# Side-chain requirements of a minibinder at a loop-rich site on a cupin

A surface made largely of loops poses a particular chemical problem: a binder must cover scattered nonpolar groups while leaving the exposed backbone able to form hydrogen bonds, either with water or with the binder itself. The site considered here, on a cupin from Pseudomonadota, is of this kind. It combines glycine, alanine and proline with a few larger hydrophobic side chains and flanking arginines.

Target sequence: MANQLPPLVSADVPVNERPSNYPEPFASRMAGRFKRALGARFGLTAFGANLTTLMPGAVSALHHRHSRSDEFVYLLDGELVLCSSSGEWTLKPGMCAGFPAQGASHHLENRSAAPATFLEIGSRTAGDLVTYPADDLVARESEGQWRFETRDGCPLSSAGTGPETSPRCEDRSR

Starting minibinder, 65 residues: VSRRDLILYVGYAEHLPREIPRKARELKEAIERGDRRRARKAARELAEKIKYYKASADYIAKQLS

Predicted structure:
């Protein structure tokens, strides 16, 4: 029988070294977002649970929508703006929001002068498709891996050392 | 705020100035083309980057006082 991992102080979990899995130029737009992977610390696999800090001007993600995954956020400190296809709301500590699969597209922005910290939870549902209304980007989950494409299906490289753009897709963009 | 977190915040403050020249070039190009809508957008975005750079620097300074 496996032993219970002891509880911990969430702020002691190190911030992830990589700011994002998005391909460039989208990855650089995640600067000032610092994620602590709390769920991973306890071996959780059915959903992600992160403690995330946004610096002034930072965003939680590109404005996006999941086909199969639910998301939930709870603001712990500071002030954030929830930007949704349905409107905008100021979040203050103690406020929360949920984003069901196939629901309104969204992200959080820090428009204040101080860091803000929130708990974010997202389910990890197989075959998930993420669309980005403001960006020529689509993400598809398959077998534990995310693949990024343009809306027309042209592959985009994840952040890495080599070129991975298909010449055929560039020609079709005309 | 821990020392490790402050180092991360300084890293963001290092990043923000890189965006300022890009936004200024976008503004200059929009003005040169006479594209008023793009120029207004670029000017607002430039001002926002400067605002967030200052806010981040001020926050870091406050934590060290």
């Amino acid at each position: 029988m496996a032993n219970q991992l002891p509880p911990l102080v969430s702020a002691d979990v190190p911030v992830n070294e990589r700011p994002s899995n998005y391909p460039e130029p989208f990855a650089s737009r995640m600067a000032g977002r610092f994620k602590r992977a709390l769920g991973a610390r306890f071996g959780l696999t059915a959903f992600g649970a992160n403690l995330t800090t946004l610096m002034p001007g930072a965003v939680s993600a590109l404005h996006h929508r999941h086909s199969r995954s639910d998301e939930f956020v709870y603001l712990l400190d500071g002030e954030l703006v929830l930007c949704s296809s349905s409107g905008e709301w100021t979040l203050k500590p103690g406020m929360c929001a949920g984003f069901p699969a196939q629901g309104a597209s969204h992200h959080l922005e820090n428009r204040s002068a101080a860091p803000a910290t929130f708990l974010e939870i997202g389910s990890r549902t197989a075959g998930d498709l993420v669309t980005y209304p403001a960006d020529d980007l689509v993400a598809r989950e398959s077998e534990g891996q995310w693949r990024f494409e343009t809306r027309d299906g042209c592959p985009l490289s994840s952040a890495g050392t080599g070129p991975e753009t298909s010449p055929r897709c560039e020609d079709r963009s005309r | 705020v821990s020392r490790r977190d402050l180092i991360l915040y300084v890293g963001y403050a290092e990043h923000l100035p890189r965006e300022i020249p890009r936004k200024a070039r976008e503004l200059k190009e929009a003005i040169e083309r006479g594209d008023r809508r793009r120029a207004r957008k670029a000017a607002r975005e430039l001002a926002e980057k400067i605002k967030y750079y200052k806010a981040s620097a001020d926050y870091i300074a406050k934590q060290l006082s």

Two binder helices face the site. On the first, Asp5 forms a salt bridge with target Arg36, Leu8 lies against target Val15 and Phe34, and Tyr9 meets target Phe34 and Met55, with binder Tyr12 and His15 continuing the interface. The second helix contributes Tyr52, Ala55 and Tyr59.

All structures are computed, and each reported change in binding comes from how a structure prediction model scores that variant's interface, with no measurement involved. Each trial makes a substitution in the reference, the best design up to that point, and is judged against it.

## 1. Alanine 55 to glutamine

Binder Ala55, on the second helix, rests against target Pro56 and Ala113. Its replacement with the longer, polar glutamine is predicted to be neutral. Gln55 touches the same residues, which suggests that the added amide finds no useful partner. The starting design remains the reference.

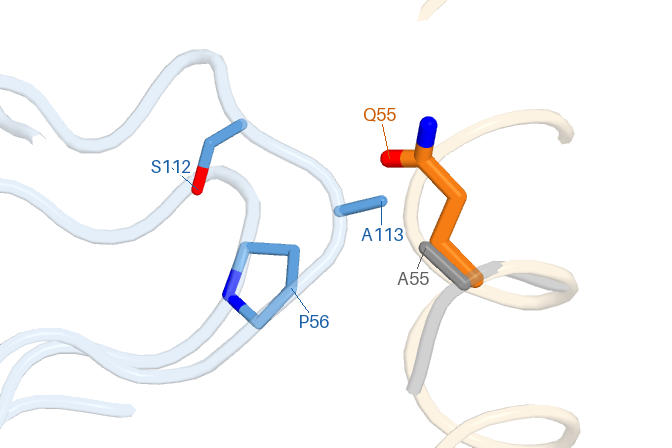
Alanine 55 to glutamine, with the old side chain in gray, the new one in orange, and target Pro56, Ser112 and Ala113 in blue. The close-ups each come from a single predicted structure, whose polar contacts are dashed; only those that persist from model to model count as bonds in the text.

## 2. Serine 56 to threonine

The neighbouring binder residue, Ser56, only grazes target Met55 and Pro56. Threonine keeps its hydroxyl and adds a methyl group. The variant is superior by the score and becomes the reference.

Thr56 makes the same marginal contacts, so these do not explain the gain. The methyl group may fill a little space beside the interface or steady nearby binder side chains, but this is conjecture.

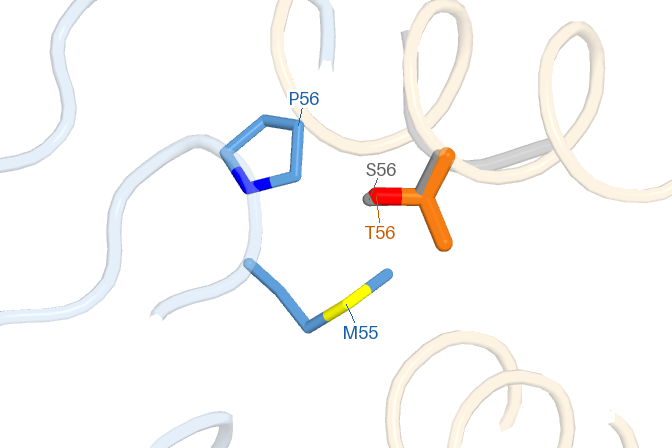
Serine 56 to threonine, shown with target Met55 and Pro56.

## 3. Glutamate 48 to lysine

This substitution reverses the charge of binder Glu48, a second-helix residue with no persistent contact with the target. The variant ranks about level with the reference and is set aside. Lys48 is equally unengaged, and the sign of the charge here appears to matter little.

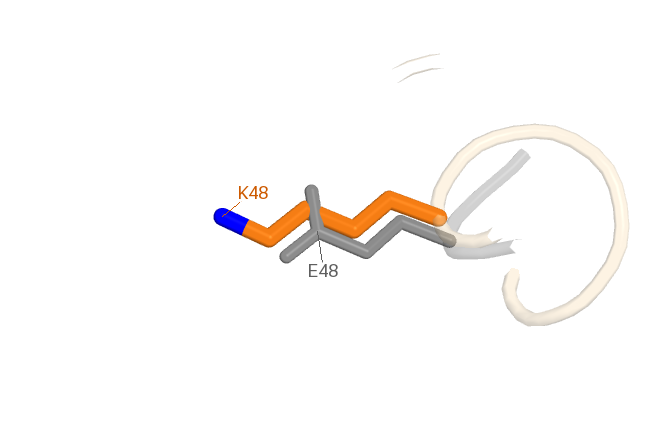
Glutamate 48 to lysine, with no target residue near enough to be drawn.

## 4. Serine 65 to glutamine

Ser65 ends the binder chain, in a loop that does not settle against the target. Exchanging it for glutamine leaves predicted binding essentially unchanged, and the reference stands. Gln65 also lacks a partner, consistent with one polar side chain replacing another in solvent.

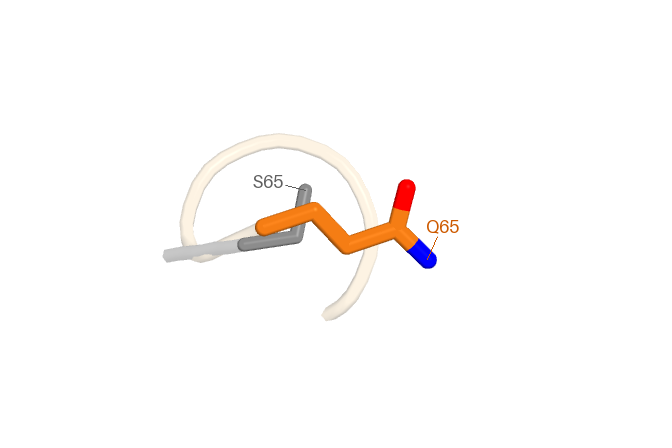
Serine 65 to glutamine, with no target residue within drawing range.

## 5. Alanine 55 to histidine

Here an imidazole ring is added at binder Ala55, whose methyl group meets target Pro56 and Ala113. The design ranks neither higher nor lower to any clear degree, so alanine stays. His55 keeps those same neighbours, as glutamine does. The position seems to have room for larger side chains without rewarding either of them.

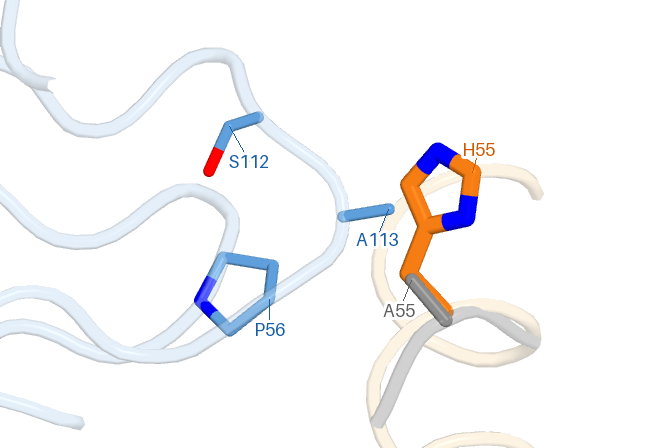
Alanine 55 to histidine, beside target Pro56, Ser112 and Ala113.

## 6. Arginine 4 to lysine

Binder Arg4, early in the first helix, brushes target Pro14. Lysine preserves the positive charge on a smaller end group. The substitution is predicted to be neutral and is not retained. Lys4 has no lasting contact with the target, implying that the glancing approach to Pro14 contributes little.

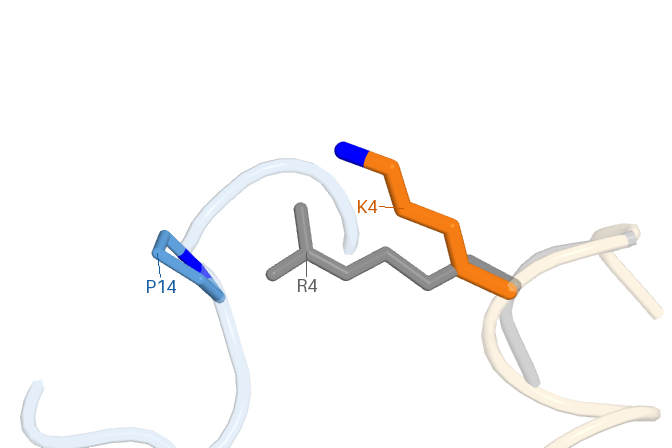
Arginine 4 to lysine, shown with target Pro14.

## 7. Tyrosine 52 to arginine

Binder Tyr52, on the second helix, lies across target Pro56, Gly57 and Arg111. Arginine replaces its aromatic ring with a flexible, positively charged chain. The substitution is predicted to impair binding severely, and tyrosine is kept.

Arg52 retains only the contact with Gly57. A flat ring is well suited to lying against proline and along an arginine side chain, and the loss of that packing is the likely cause. Repulsion from target Arg111 may add to the cost, although this trial cannot separate shape from charge.

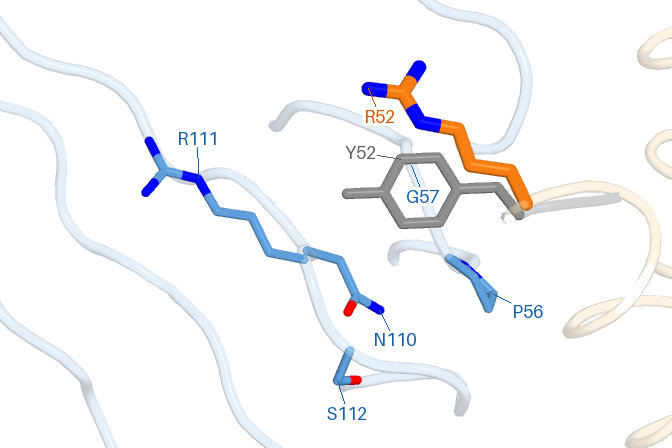
Tyrosine 52 to arginine, among target Pro56, Gly57, Asn110, Arg111 and Ser112.

## 8. Arginine 4 to histidine

Binder Arg4, with its faint contact to target Pro14, is now changed to the shorter and mostly uncharged histidine. By the score the two designs are about equivalent, and the reference is unchanged. His4 just reaches target Arg36. Taken with the lysine variant, this suggests a peripheral position that needs neither the length nor the charge of arginine.

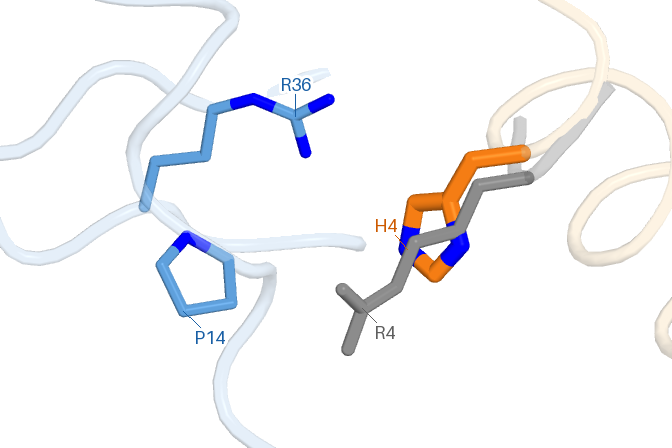
Arginine 4 to histidine, shown with target Pro14 and Arg36.

## 9. Valine 1 to methionine

Val1 occupies the binder's amino-terminal loop and has no stable partner on the target. Methionine, a longer and unbranched hydrophobic residue, is predicted to have no appreciable effect on binding and is not carried forward. Met1 likewise fails to engage the target, so its additional nonpolar surface probably goes unused.

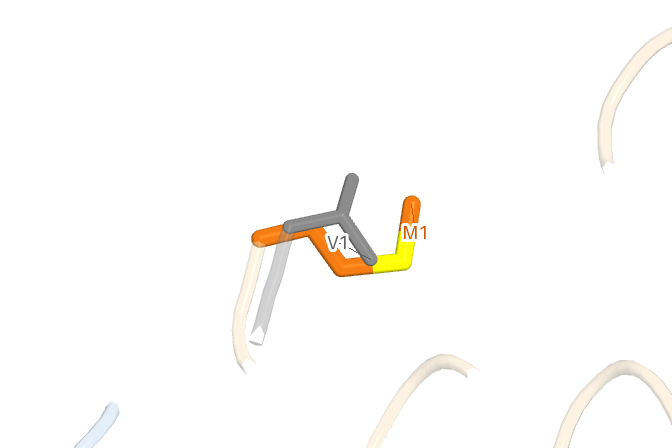
Valine 1 to methionine, with no target residue close enough to appear.

## 10. Tyrosine 12 to isoleucine

Binder Tyr12, on the first helix, covers target Ala31, Gly32 and Met55 and forms a hydrogen bond to the backbone of target Pro56. Isoleucine is shorter, branched and wholly nonpolar. This variant ranks far lower than the reference and is discarded.

Ile12 touches target Gly32, Phe34 and Met55, but both the hydrogen bond and the Ala31 contact disappear. Binder His15 also loses its contact with Ala31. Hydrophobic character alone thus appears insufficient: the reach and polar tip of tyrosine may hold this part of the helix against the target loops.

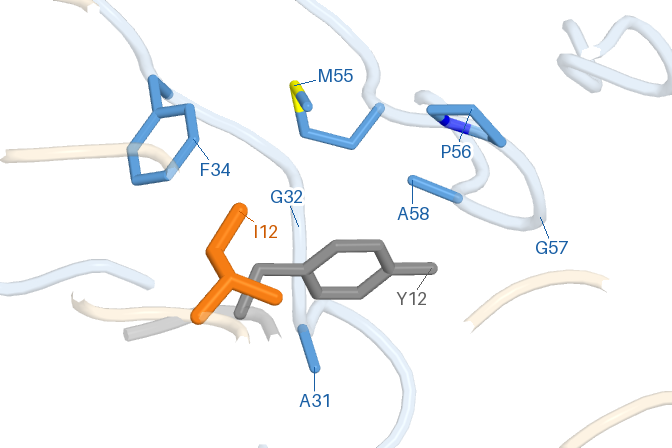
Tyrosine 12 to isoleucine, with target residues including Ala31, Gly32, Phe34, Met55 and Pro56.

## 11. Tyrosine 12 to histidine

Histidine places a smaller, polar aromatic ring where binder Tyr12 spans target Ala31, Gly32 and Met55 and bonds to the Pro56 backbone. The variant is inferior by the score, and the reference keeps tyrosine.

His12 preserves the packing partners but lacks the hydrogen bond. Its flat ring may explain why the penalty is milder than that of isoleucine, while its shorter reach plausibly prevents it from doing everything that tyrosine does.

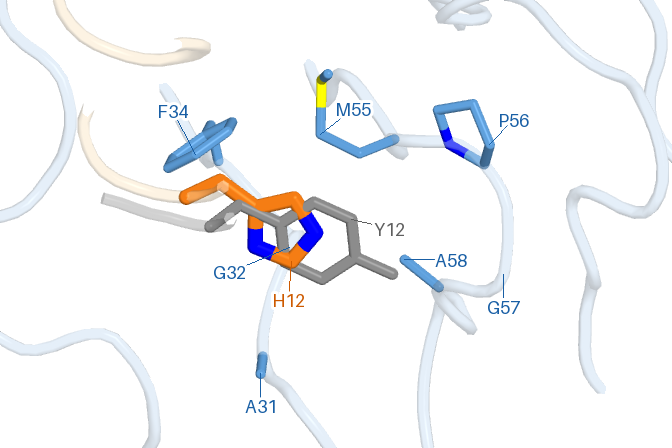
Tyrosine 12 to histidine, near target Ala31, Gly32, Phe34, Met55 and Pro56.

## 12. Histidine 15 to tyrosine

One turn further along the first helix, binder His15 leans on target Ala31. Enlarging it to tyrosine is predicted to be neutral, so histidine remains.

Tyr15 keeps the Ala31 contact and adds a hydrogen bond to the backbone of target Ser28. A new bond need not bring a net gain, and at the edge of an interface it may merely replace bonds that both groups otherwise make with water.

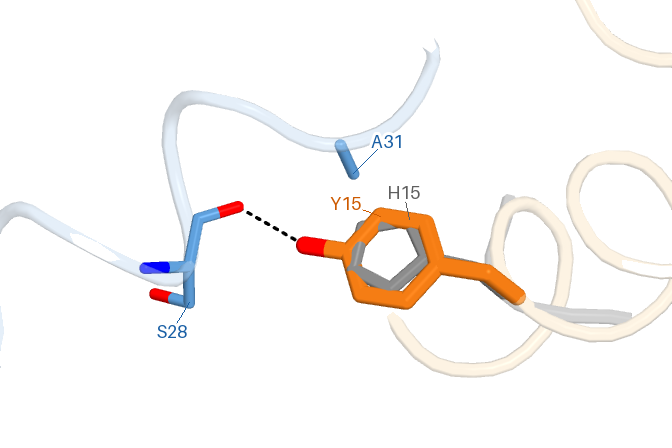
Histidine 15 to tyrosine, beside target Ser28 and Ala31.

## 13. Proline 17 to alanine

Binder Pro17 lies within the first helix and makes no sustained contact with the target. Its substitution by alanine is predicted to be beneficial. The variant, carrying both Thr56 and Ala17, becomes the reference.

Ala17 does not engage the target either, so the effect is presumably indirect. Proline lacks the amide hydrogen needed for helical hydrogen bonding and often bends a helix, whereas alanine strongly favors helical geometry. A more regular helix may present its interface residues better.

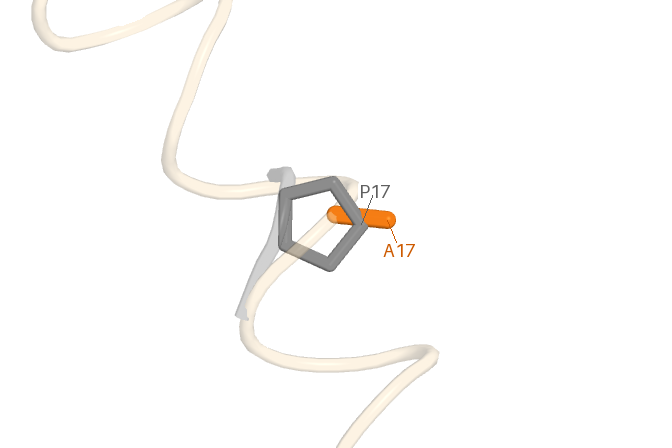
Proline 17 to alanine, with no target residue sufficiently near to be shown.

## 14. Tyrosine 12 to histidine in the Ala17 background

In the new reference, binder Tyr12 still contacts target Ala31, Gly32 and Met55 and bonds to the Pro56 backbone. Histidine is introduced in its place. The substitution is predicted to be deleterious and is not adopted.

This time His12 makes the hydrogen bond and touches Gly32 and Met55, but misses Ala31. Elsewhere, binder Tyr9 gains a contact with target Pro115. A missing hydrogen bond therefore cannot account for both histidine results. A more consistent inference is that tyrosine is long enough to supply the bond and the full packing together, while histidine gives up part of that set in each model.

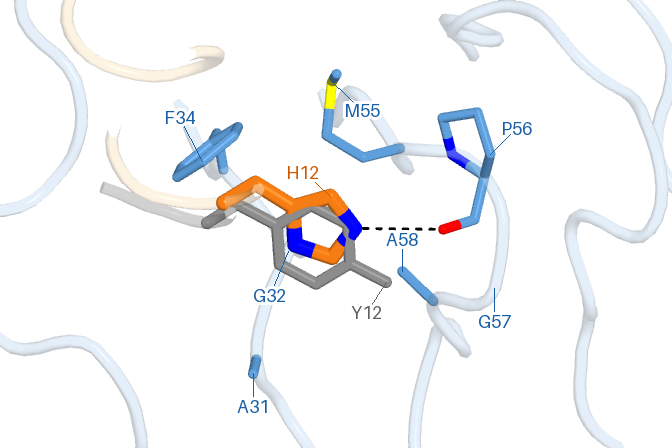
Tyrosine 12 to histidine, with target Ala31, Gly32, Met55 and Pro56 among the residues drawn.

## 15. Tyrosine 59 to methionine

Binder Tyr59, on the second helix, sits against target Pro115. Methionine offers a flexible nonpolar chain in place of the ring. The design ranks lower, leaving the reference as it is.

Met59 keeps Pro115 and also reaches target Met55, so the list of partners does not explain the decline. A rigid aromatic face may fit the proline ring better than a mobile chain does, even one that touches more of the target.

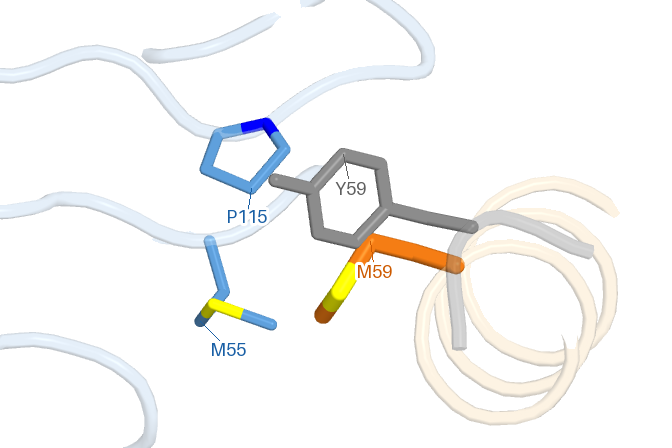
Tyrosine 59 to methionine, shown with target Met55 and Pro115.

## 16. Tyrosine 59 to arginine

Arginine puts a long, charged side chain where binder Tyr59 meets target Pro115. The substitution is predicted to impair binding, and tyrosine is retained.

Arg59 still touches Pro115, so again no partner is lost. Because a nonpolar and a charged replacement both fall short, the missing aromatic ring is a likelier common cause than charge.

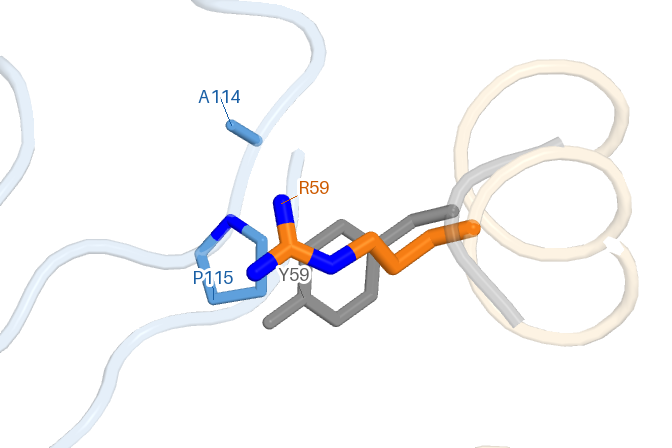
Tyrosine 59 to arginine, beside target Ala114 and Pro115.

## The resulting design and the preferences of the site

The best design overall is the reference established in trial 13: VSRRDLILYVGYAEHLAREIPRKARELKEAIERGDRRRARKAARELAEKIKYYKATADYIAKQLS

It carries two substitutions, serine 56 to threonine and proline 17 to alanine. It ranks far higher than the starting design, and its interface is predicted with confidence. The principal contacts are the same as at the start, which suggests that the gain comes from better support of an existing interface.

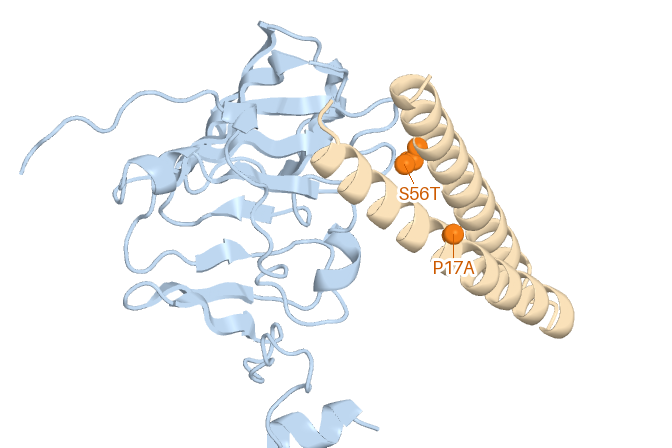
The final complex, with the target in pale blue, the binder in pale orange, and the side chains that differ from the start as orange spheres.

The predictions favor a binder that lays aromatic rings against the target's proline-containing loops. Binder position 12 prefers tyrosine, which can cover target Ala31, Gly32 and Met55 while bonding to the Pro56 backbone. Tyrosine is also preferred at position 52, against target Pro56, Gly57 and Arg111, and at position 59, against target Pro115, although other large aromatics are untested. Binder Asp5, Leu8 and Tyr9 supply the modelled salt bridge to target Arg36 and the nonpolar cover around target Phe34, but no trial probes their importance.

Around this core, the predictions favor threonine over serine at binder position 56 and helix-forming alanine over proline at position 17. They are indifferent to the substitutions tried at positions 1, 4, 15, 48, 55 and 65. They argue against shortening the side chain at position 12, placing arginine at position 52, or exchanging the ring at position 59 for a flexible chain.